# A nanobody against a cyanobacterial FeoA-like protein

Target, a ferrous iron transporter FeoA-like domain-containing protein from Cyanophyceae: MNKIVRTYLRELPVGAIGYIVGYDKIFKGYQGKLLAMGLTPGTQFIVIRQASKYWPIILEVRGNLIKLTQPEADALCIEEED

Starting nanobody (VHH): EVQLVESGGGLVQPGRSLTLSCAASGFTVSDYTTGWYRQAPGKQRELVAAIVDGEPIYADSVKGRFTISRDNAKNSIYLQMNSLRPEDTALYYCARSDKAGGVIRWAYWGQGTQVTVSS

In silico complex, binder last:
Amino acid sequence: MNKIVRTYLRELPVGAIGYIVGYDKIFKGYQGKLLAMGLTPGTQFIVIRQASKYWPIILEVRGNLIKLTQPEADALCIEEED
Amino acid sequence: EVQLVESGGGLVQPGRSLTLSCAASGFTVSDYTTGWYRQAPGKQRELVAAIVDGEPIYADSVKGRFTISRDNAKNSIYLQMNSLRPEDTALYYCARSDKAGGVIRWAYWGQGTQVTVSS
Repeated sequence: MNKIVRTYLRELPVGAIGYIVGYDKIFKGYQGKLLAMGLTPGTQFIVIRQASKYWPIILEVRGNLIKLTQPEADALCIEEED
Repeated sequence: EVQLVESGGGLVQPGRSLTLSCAASGFTVSDYTTGWYRQAPGKQRELVAAIVDGEPIYADSVKGRFTISRDNAKNSIYLQMNSLRPEDTALYYCARSDKAGGVIRWAYWGQGTQVTVSS
């Protein structure tokens, strides 16, 4: 049995590199906003600030910073890059 | 016209400190997201520090060594760089976003100031 563990963006440590693999259907109202922010499948990001201190979470994506509220962040399906 | 002019770079030995300044004109620094980026030869430009919603953030590689601040009266942004290492060698840029919101796009850049850390 392979593990089936969804990694949430808010669980990654600061400095982690990851990429977008899709969107959570439960948060379907956020997909259009996330696409407009440039958070498309295959996009690499770096975690700059995590929710353990303050919302929003801040990512670096293609040289820009993106602020994500909790529902926006939880709507992203991601994989951590090692 | 929006302008950002960096200064304070130079050649320093490892372990020493430098303060970079960015004089802003054409906008009020407190009204926008501002920050510092750096680019070493052959590398992509990378975040060093920014002030987002009034709170400083730092790249992991400089956390604890560098401090970003701003002086609203002088309309300027500063980067205090302590415990400098050779890997901090780069051209350092001041930047301003084009608008507030969920995406901070860096629309304006200074010309950069060179920091070289070498023994």

Residues are numbered sequentially along each chain, without an antibody scheme. The structures and effects on binding are presumably reasonable guesses from a prediction model; none was measured.

The site centred on target strands bearing hydrophobic Ile48, Ile58, Leu65 and Ile66 alongside positively charged Arg49 and Lys67. In the starting binder's CDR3, Gly102 and Ile104 paired their backbones with target Lys67 and Leu65, while Val103, Arg105 and Trp106 added packing. In CDR2, Val52 and Ile57 lay against target Ile58, and Asp53 formed a salt bridge with target Lys67. Framework Tyr37 and Leu47 met target Gly63 and Ile48, respectively.

Each mutant was made from the best design so far and compared with it.

## CDR3 along target Leu65

W106N reduced predicted binding. Binder Trp106 had rested on target Leu65 and hydrogen-bonded to the Gly63 backbone, whereas asparagine only grazed Gly63 and Asn64. Binder Tyr37 also lost its bond to Gly63. New contacts from binder Leu47 to target Glu60 and Leu65 apparently could not replace a large ring covering the leucine.

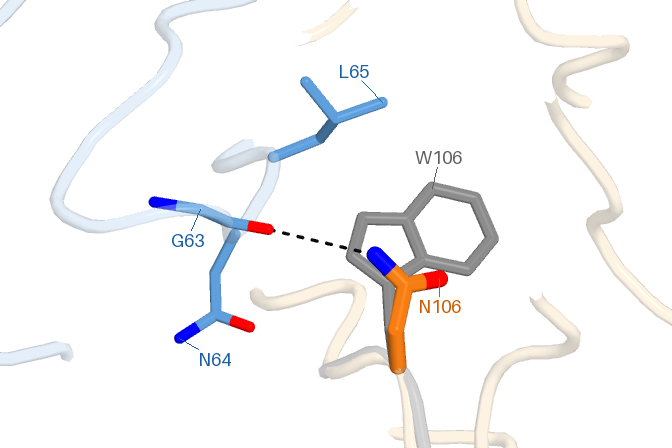
W106N beside target Gly63, Asn64 and Leu65, with the old side chain gray, the new one orange and target residues blue. Dashes in these pictures mark polar contacts in a single prediction; some don't hold up in repeat predictions, and the text doesn't count them.

I104L underperformed by a wide margin in silico. Binder Ile104 had bonded to the backbone of target Leu65 and nestled against Leu65 and Lys67, but the mutant could not be placed reliably. Leucine is equally hydrophobic, so shape probably mattered: isoleucine branches at the beta carbon, which favors an extended strand.

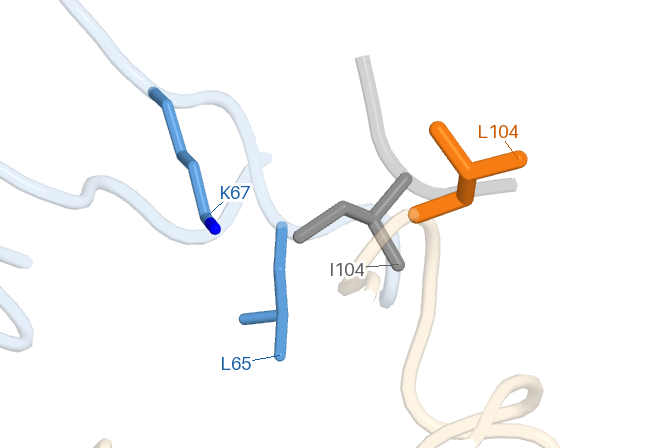
I104L with target Leu65 and Lys67.

The I104Q mutant was a poorer predicted binder. Glutamine kept the backbone bond and packing with target Leu65 but lost Lys67, and the nanobody shifted. Binder Tyr37 moved from target Gly63 to Glu60, binder Gln44 reached target Ile17, and CDR2 came away from target Ile58. A polar amide may be a poor partner for leucine and the hydrocarbon stem of lysine.

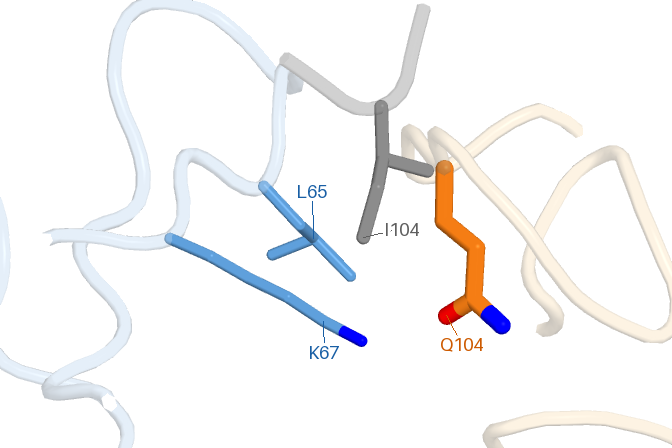
I104Q beside target Leu65 and Lys67.

## CDR2 over target Ile48 and Ile58

I57V improved predicted binding and was carried forward. Binder Ile57 had touched target Ile48, Arg49 and Ile58; valine, shorter by a carbon, kept Ile48 and Arg49. The contacts alone do not explain the gain, though the smaller side chain may have fitted more comfortably.

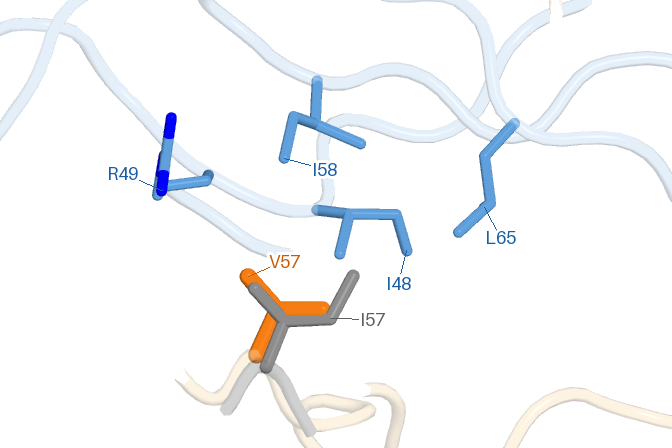
I57V among target Ile48, Arg49, Ile58 and Leu65.

With V52E, predicted affinity decreased. Glutamate preserved valine's packing against target Ile58 and Lys67 and added a salt bridge to Lys67, but binder Asp53 lost its own bridge to that lysine. The mutation thus traded one ion pair for another, probably at the cost of placing a charge against hydrophobic Ile58.

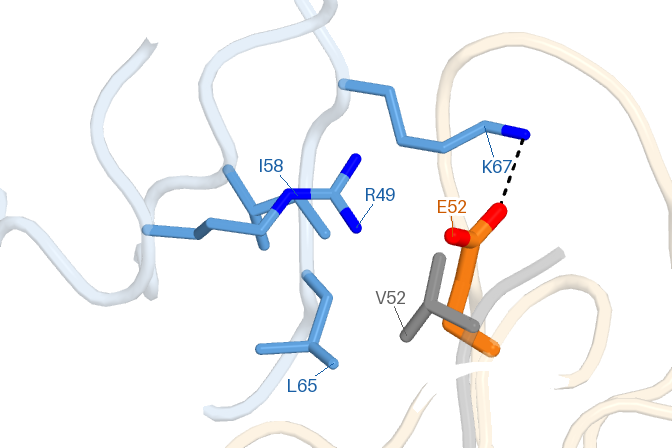
V52E with target Arg49, Ile58, Leu65 and Lys67.

## The hydrophobic side chains of CDR3

I104M brought a predicted loss. Methionine made the same backbone bond to target Leu65 and the same contacts with Leu65 and Lys67, so these offer no explanation. A flexible, unbranched chain may support the strand pairing less well than isoleucine.

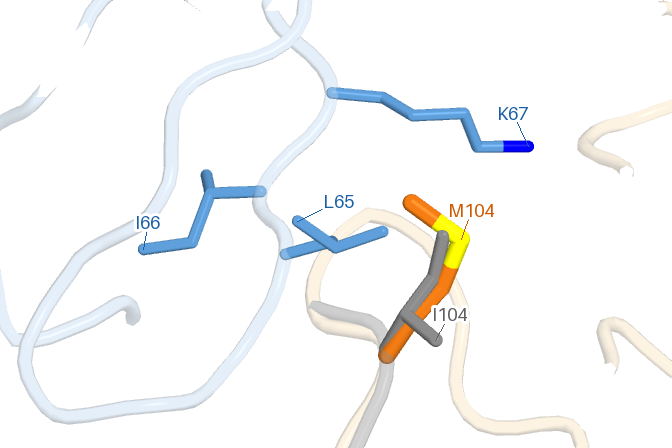
I104M alongside target Leu65, Ile66 and Lys67.

W106F left predicted binding essentially unchanged, and tryptophan stayed. Either ring lay against target Leu65, and in the mutant binder Tyr37 also settled against target Gly63. Set beside the asparagine result, this suggests that position 106 needed a sizeable hydrophobic face more than tryptophan in particular.

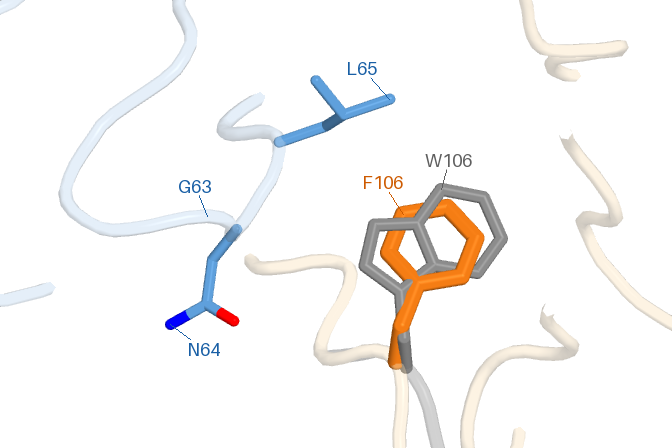
W106F near target Gly63, Asn64 and Leu65.

## CDR2 and its flanks

Predicted affinity decreased sharply with V52Y. Binder Val52 had sat against target Ile58 and Lys67, whereas the tyrosine mutant gave no dependable binding arrangement. The ring was probably too bulky for this spot.

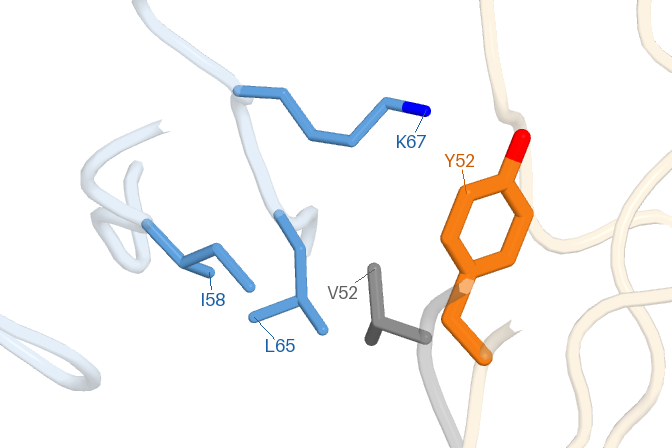
V52Y laid onto the earlier design's pose, with target Ile58, Leu65 and Lys67.

V52F was a far poorer predicted binder. Valine's fit against target Ile58 and Lys67 again gave way to an uncertain placement of the nanobody. Since phenylalanine lacks tyrosine's hydroxyl, bulk is the likelier shared cause.

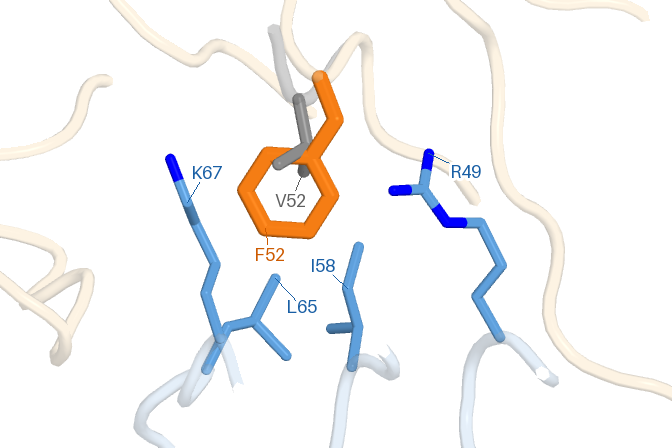
V52F with target Arg49, Ile58, Leu65 and Lys67.

E55I performed about the same in silico and was not kept. Binder Glu55 had only brushed target Arg49 and Tyr54, while isoleucine leaned on the Tyr54 ring. A hydrophobic contact with this target loop seemed to be worth little.

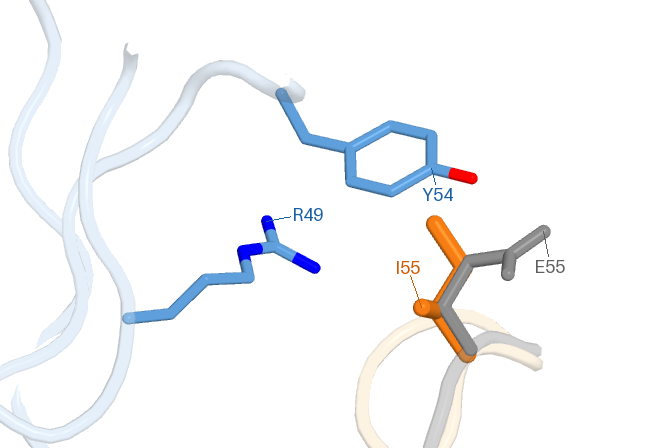
E55I near target Arg49 and Tyr54.

Y58V produced neither a predicted gain nor a loss, so binder Tyr58 remained. Both side chains made only glancing contact with target Ile48, suggesting that the ring contributed little.

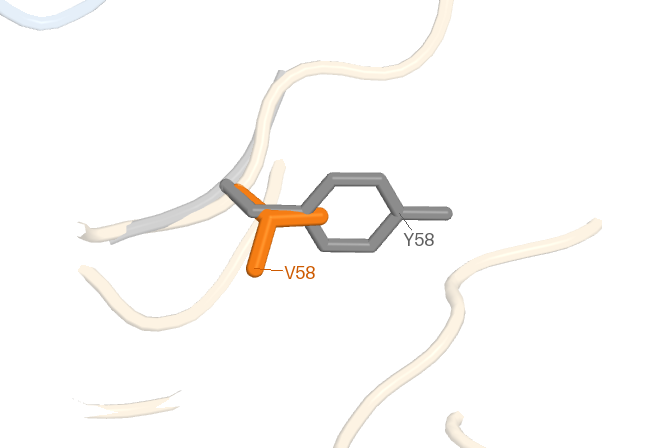
Y58V, with no target residue close enough to draw.

## CDR3 around target Lys67

I104A underperformed in silico. Alanine retained the backbone bond to target Leu65 but lost the packing against Leu65 and Lys67. The nanobody shifted: its Tyr37 exchanged target Gly63 for Glu60, and its Gln44 met target Ile17 and the target's own Gln44. Binder Val52 left target Ile58, and binder Asp53 lost its salt bridge. The isoleucine side chain therefore appeared to help hold CDR2 in place as well.

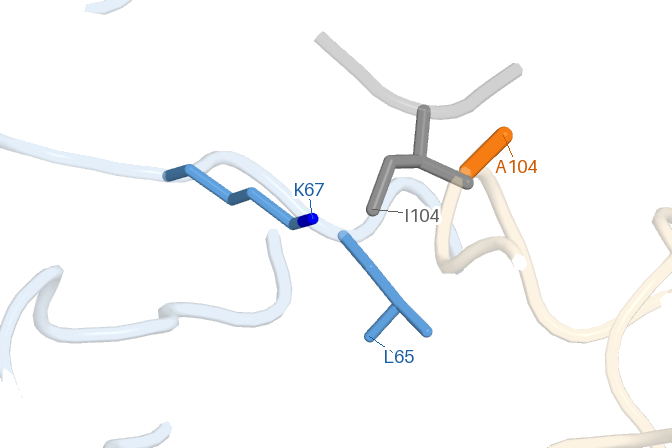
I104A beside target Leu65 and Lys67.

K99E increased predicted affinity and joined I57V in the best design so far. Binder Lys99 had made no lasting contact, whereas glutamate formed a salt bridge with target Lys67. Unlike V52E, this mutation left the bridge from binder Asp53 intact, which may explain why an acid helped here.

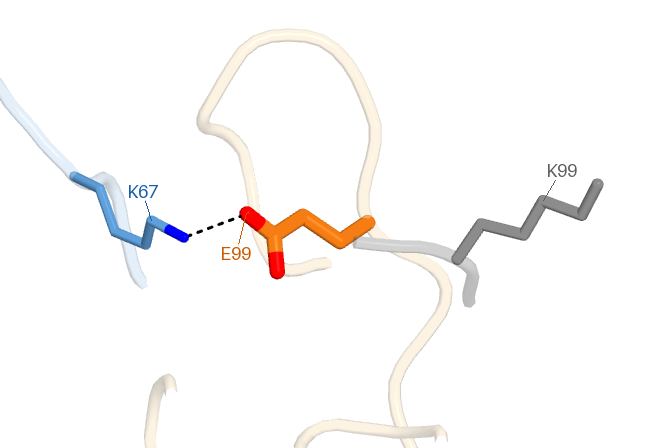
K99E with target Lys67.

## The margins of CDR2 and CDR3

Predicted binding was about level after Y58T, which was not adopted. Threonine gave up tyrosine's faint contact with target Ile48. Elsewhere, binder Asp60 gained contact with target Gly15 and binder Val103 lost contact with target Ile66, with no evident net effect.

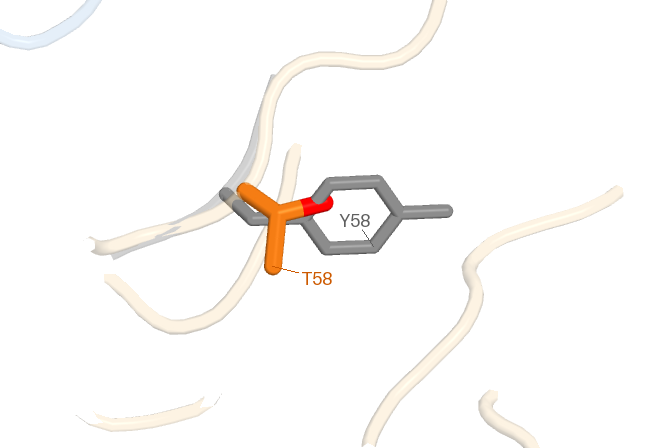
Y58T, with no target residue near enough to show.

S97G outperformed the best design so far in silico and was retained. Neither serine nor glycine touched the target consistently, so contacts do not account for the result. Glycine permits backbone angles that other residues disfavor, and might have let CDR3 settle more easily.

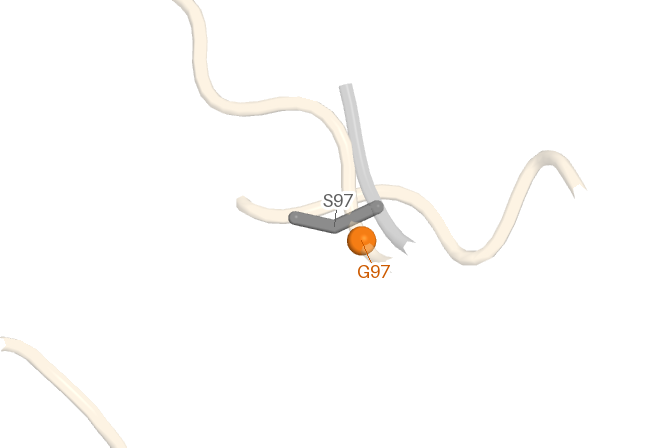
S97G, with no target residue within drawing range.

R105L led to a predicted loss. Both arginine and leucine lay against target Asn64, leaving the cause unclear. A long side chain with a polar tip may suit this polar neighbour better than a purely hydrophobic one.

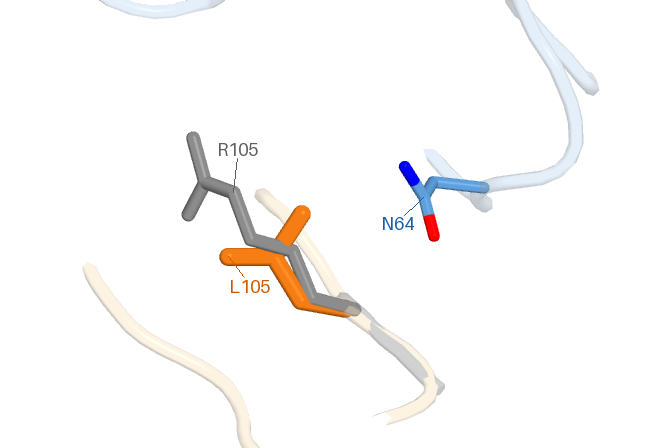
R105L next to target Asn64.

## CDR2 near target Ile48 and Arg49

The Y58L mutant was a comparable predicted binder, and tyrosine was kept. Leucine made no persistent contact where tyrosine had skimmed target Ile48. Together with valine and threonine, it marked position 58 as tolerant.

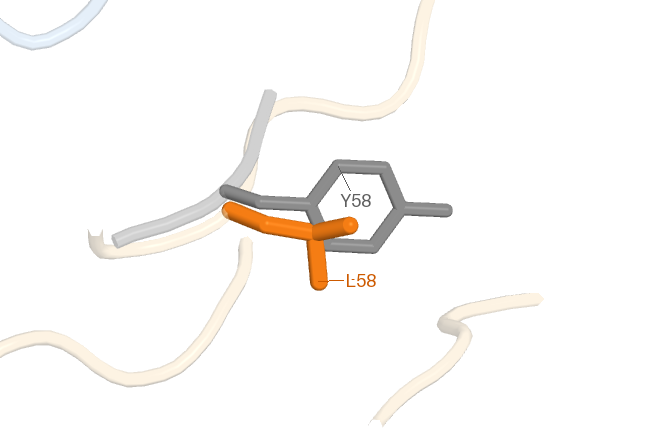
Y58L, with no target residue close enough to appear.

V57R reduced predicted binding. Like valine, arginine rested against target Ile48 and Arg49, but it brought its positive charge close to that of Arg49. Repulsion is the likely reason for the loss.

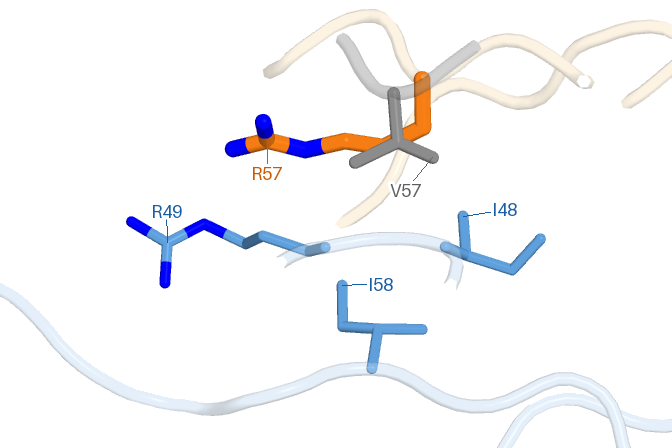
V57R beside target Ile48, Arg49 and Ile58.

## The interface as a whole

The best design overall carried I57V, S97G and K99E. It was a far better predicted binder than the start, and its interface was modelled with confidence.

Final nanobody: EVQLVESGGGLVQPGRSLTLSCAASGFTVSDYTTGWYRQAPGKQRELVAAIVDGEPVYADSVKGRFTISRDNAKNSIYLQMNSLRPEDTALYYCARGDEAGGVIRWAYWGQGTQVTVSS

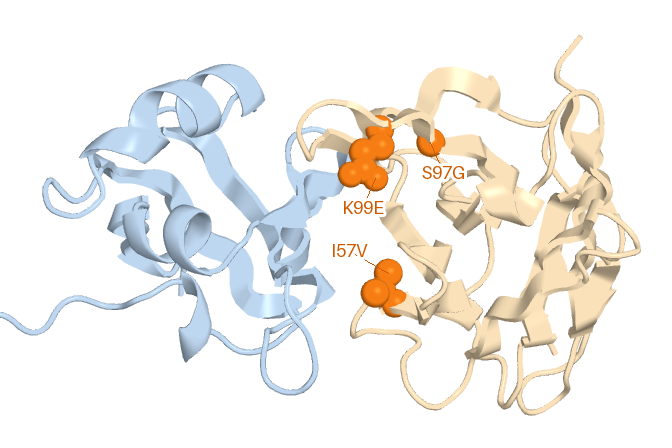
The whole final complex, with the target pale blue, the binder pale orange and the side chains that differ from the start as orange spheres.

For this target, the predictions favored a CDR3 that paired its backbone with target Leu65 and Lys67, with isoleucine at binder position 104 and an aromatic ring at 106. They preferred compact valines at binder positions 52 and 57, facing target Ile58 and Ile48, and acidic side chains at 53 and 99 to share target Lys67. Glycine at 97 and arginine at 105 were also preferred, for less clear reasons, while 55 and 58 tolerated the replacements tried.

The predictions argued most strongly against aromatic bulk at binder position 52 and leucine at 104. They also disfavored methionine, glutamine or alanine at 104, a small polar residue at 106, leucine at 105, an acid at 52 competing with binder Asp53, and a positive charge at 57 beside target Arg49.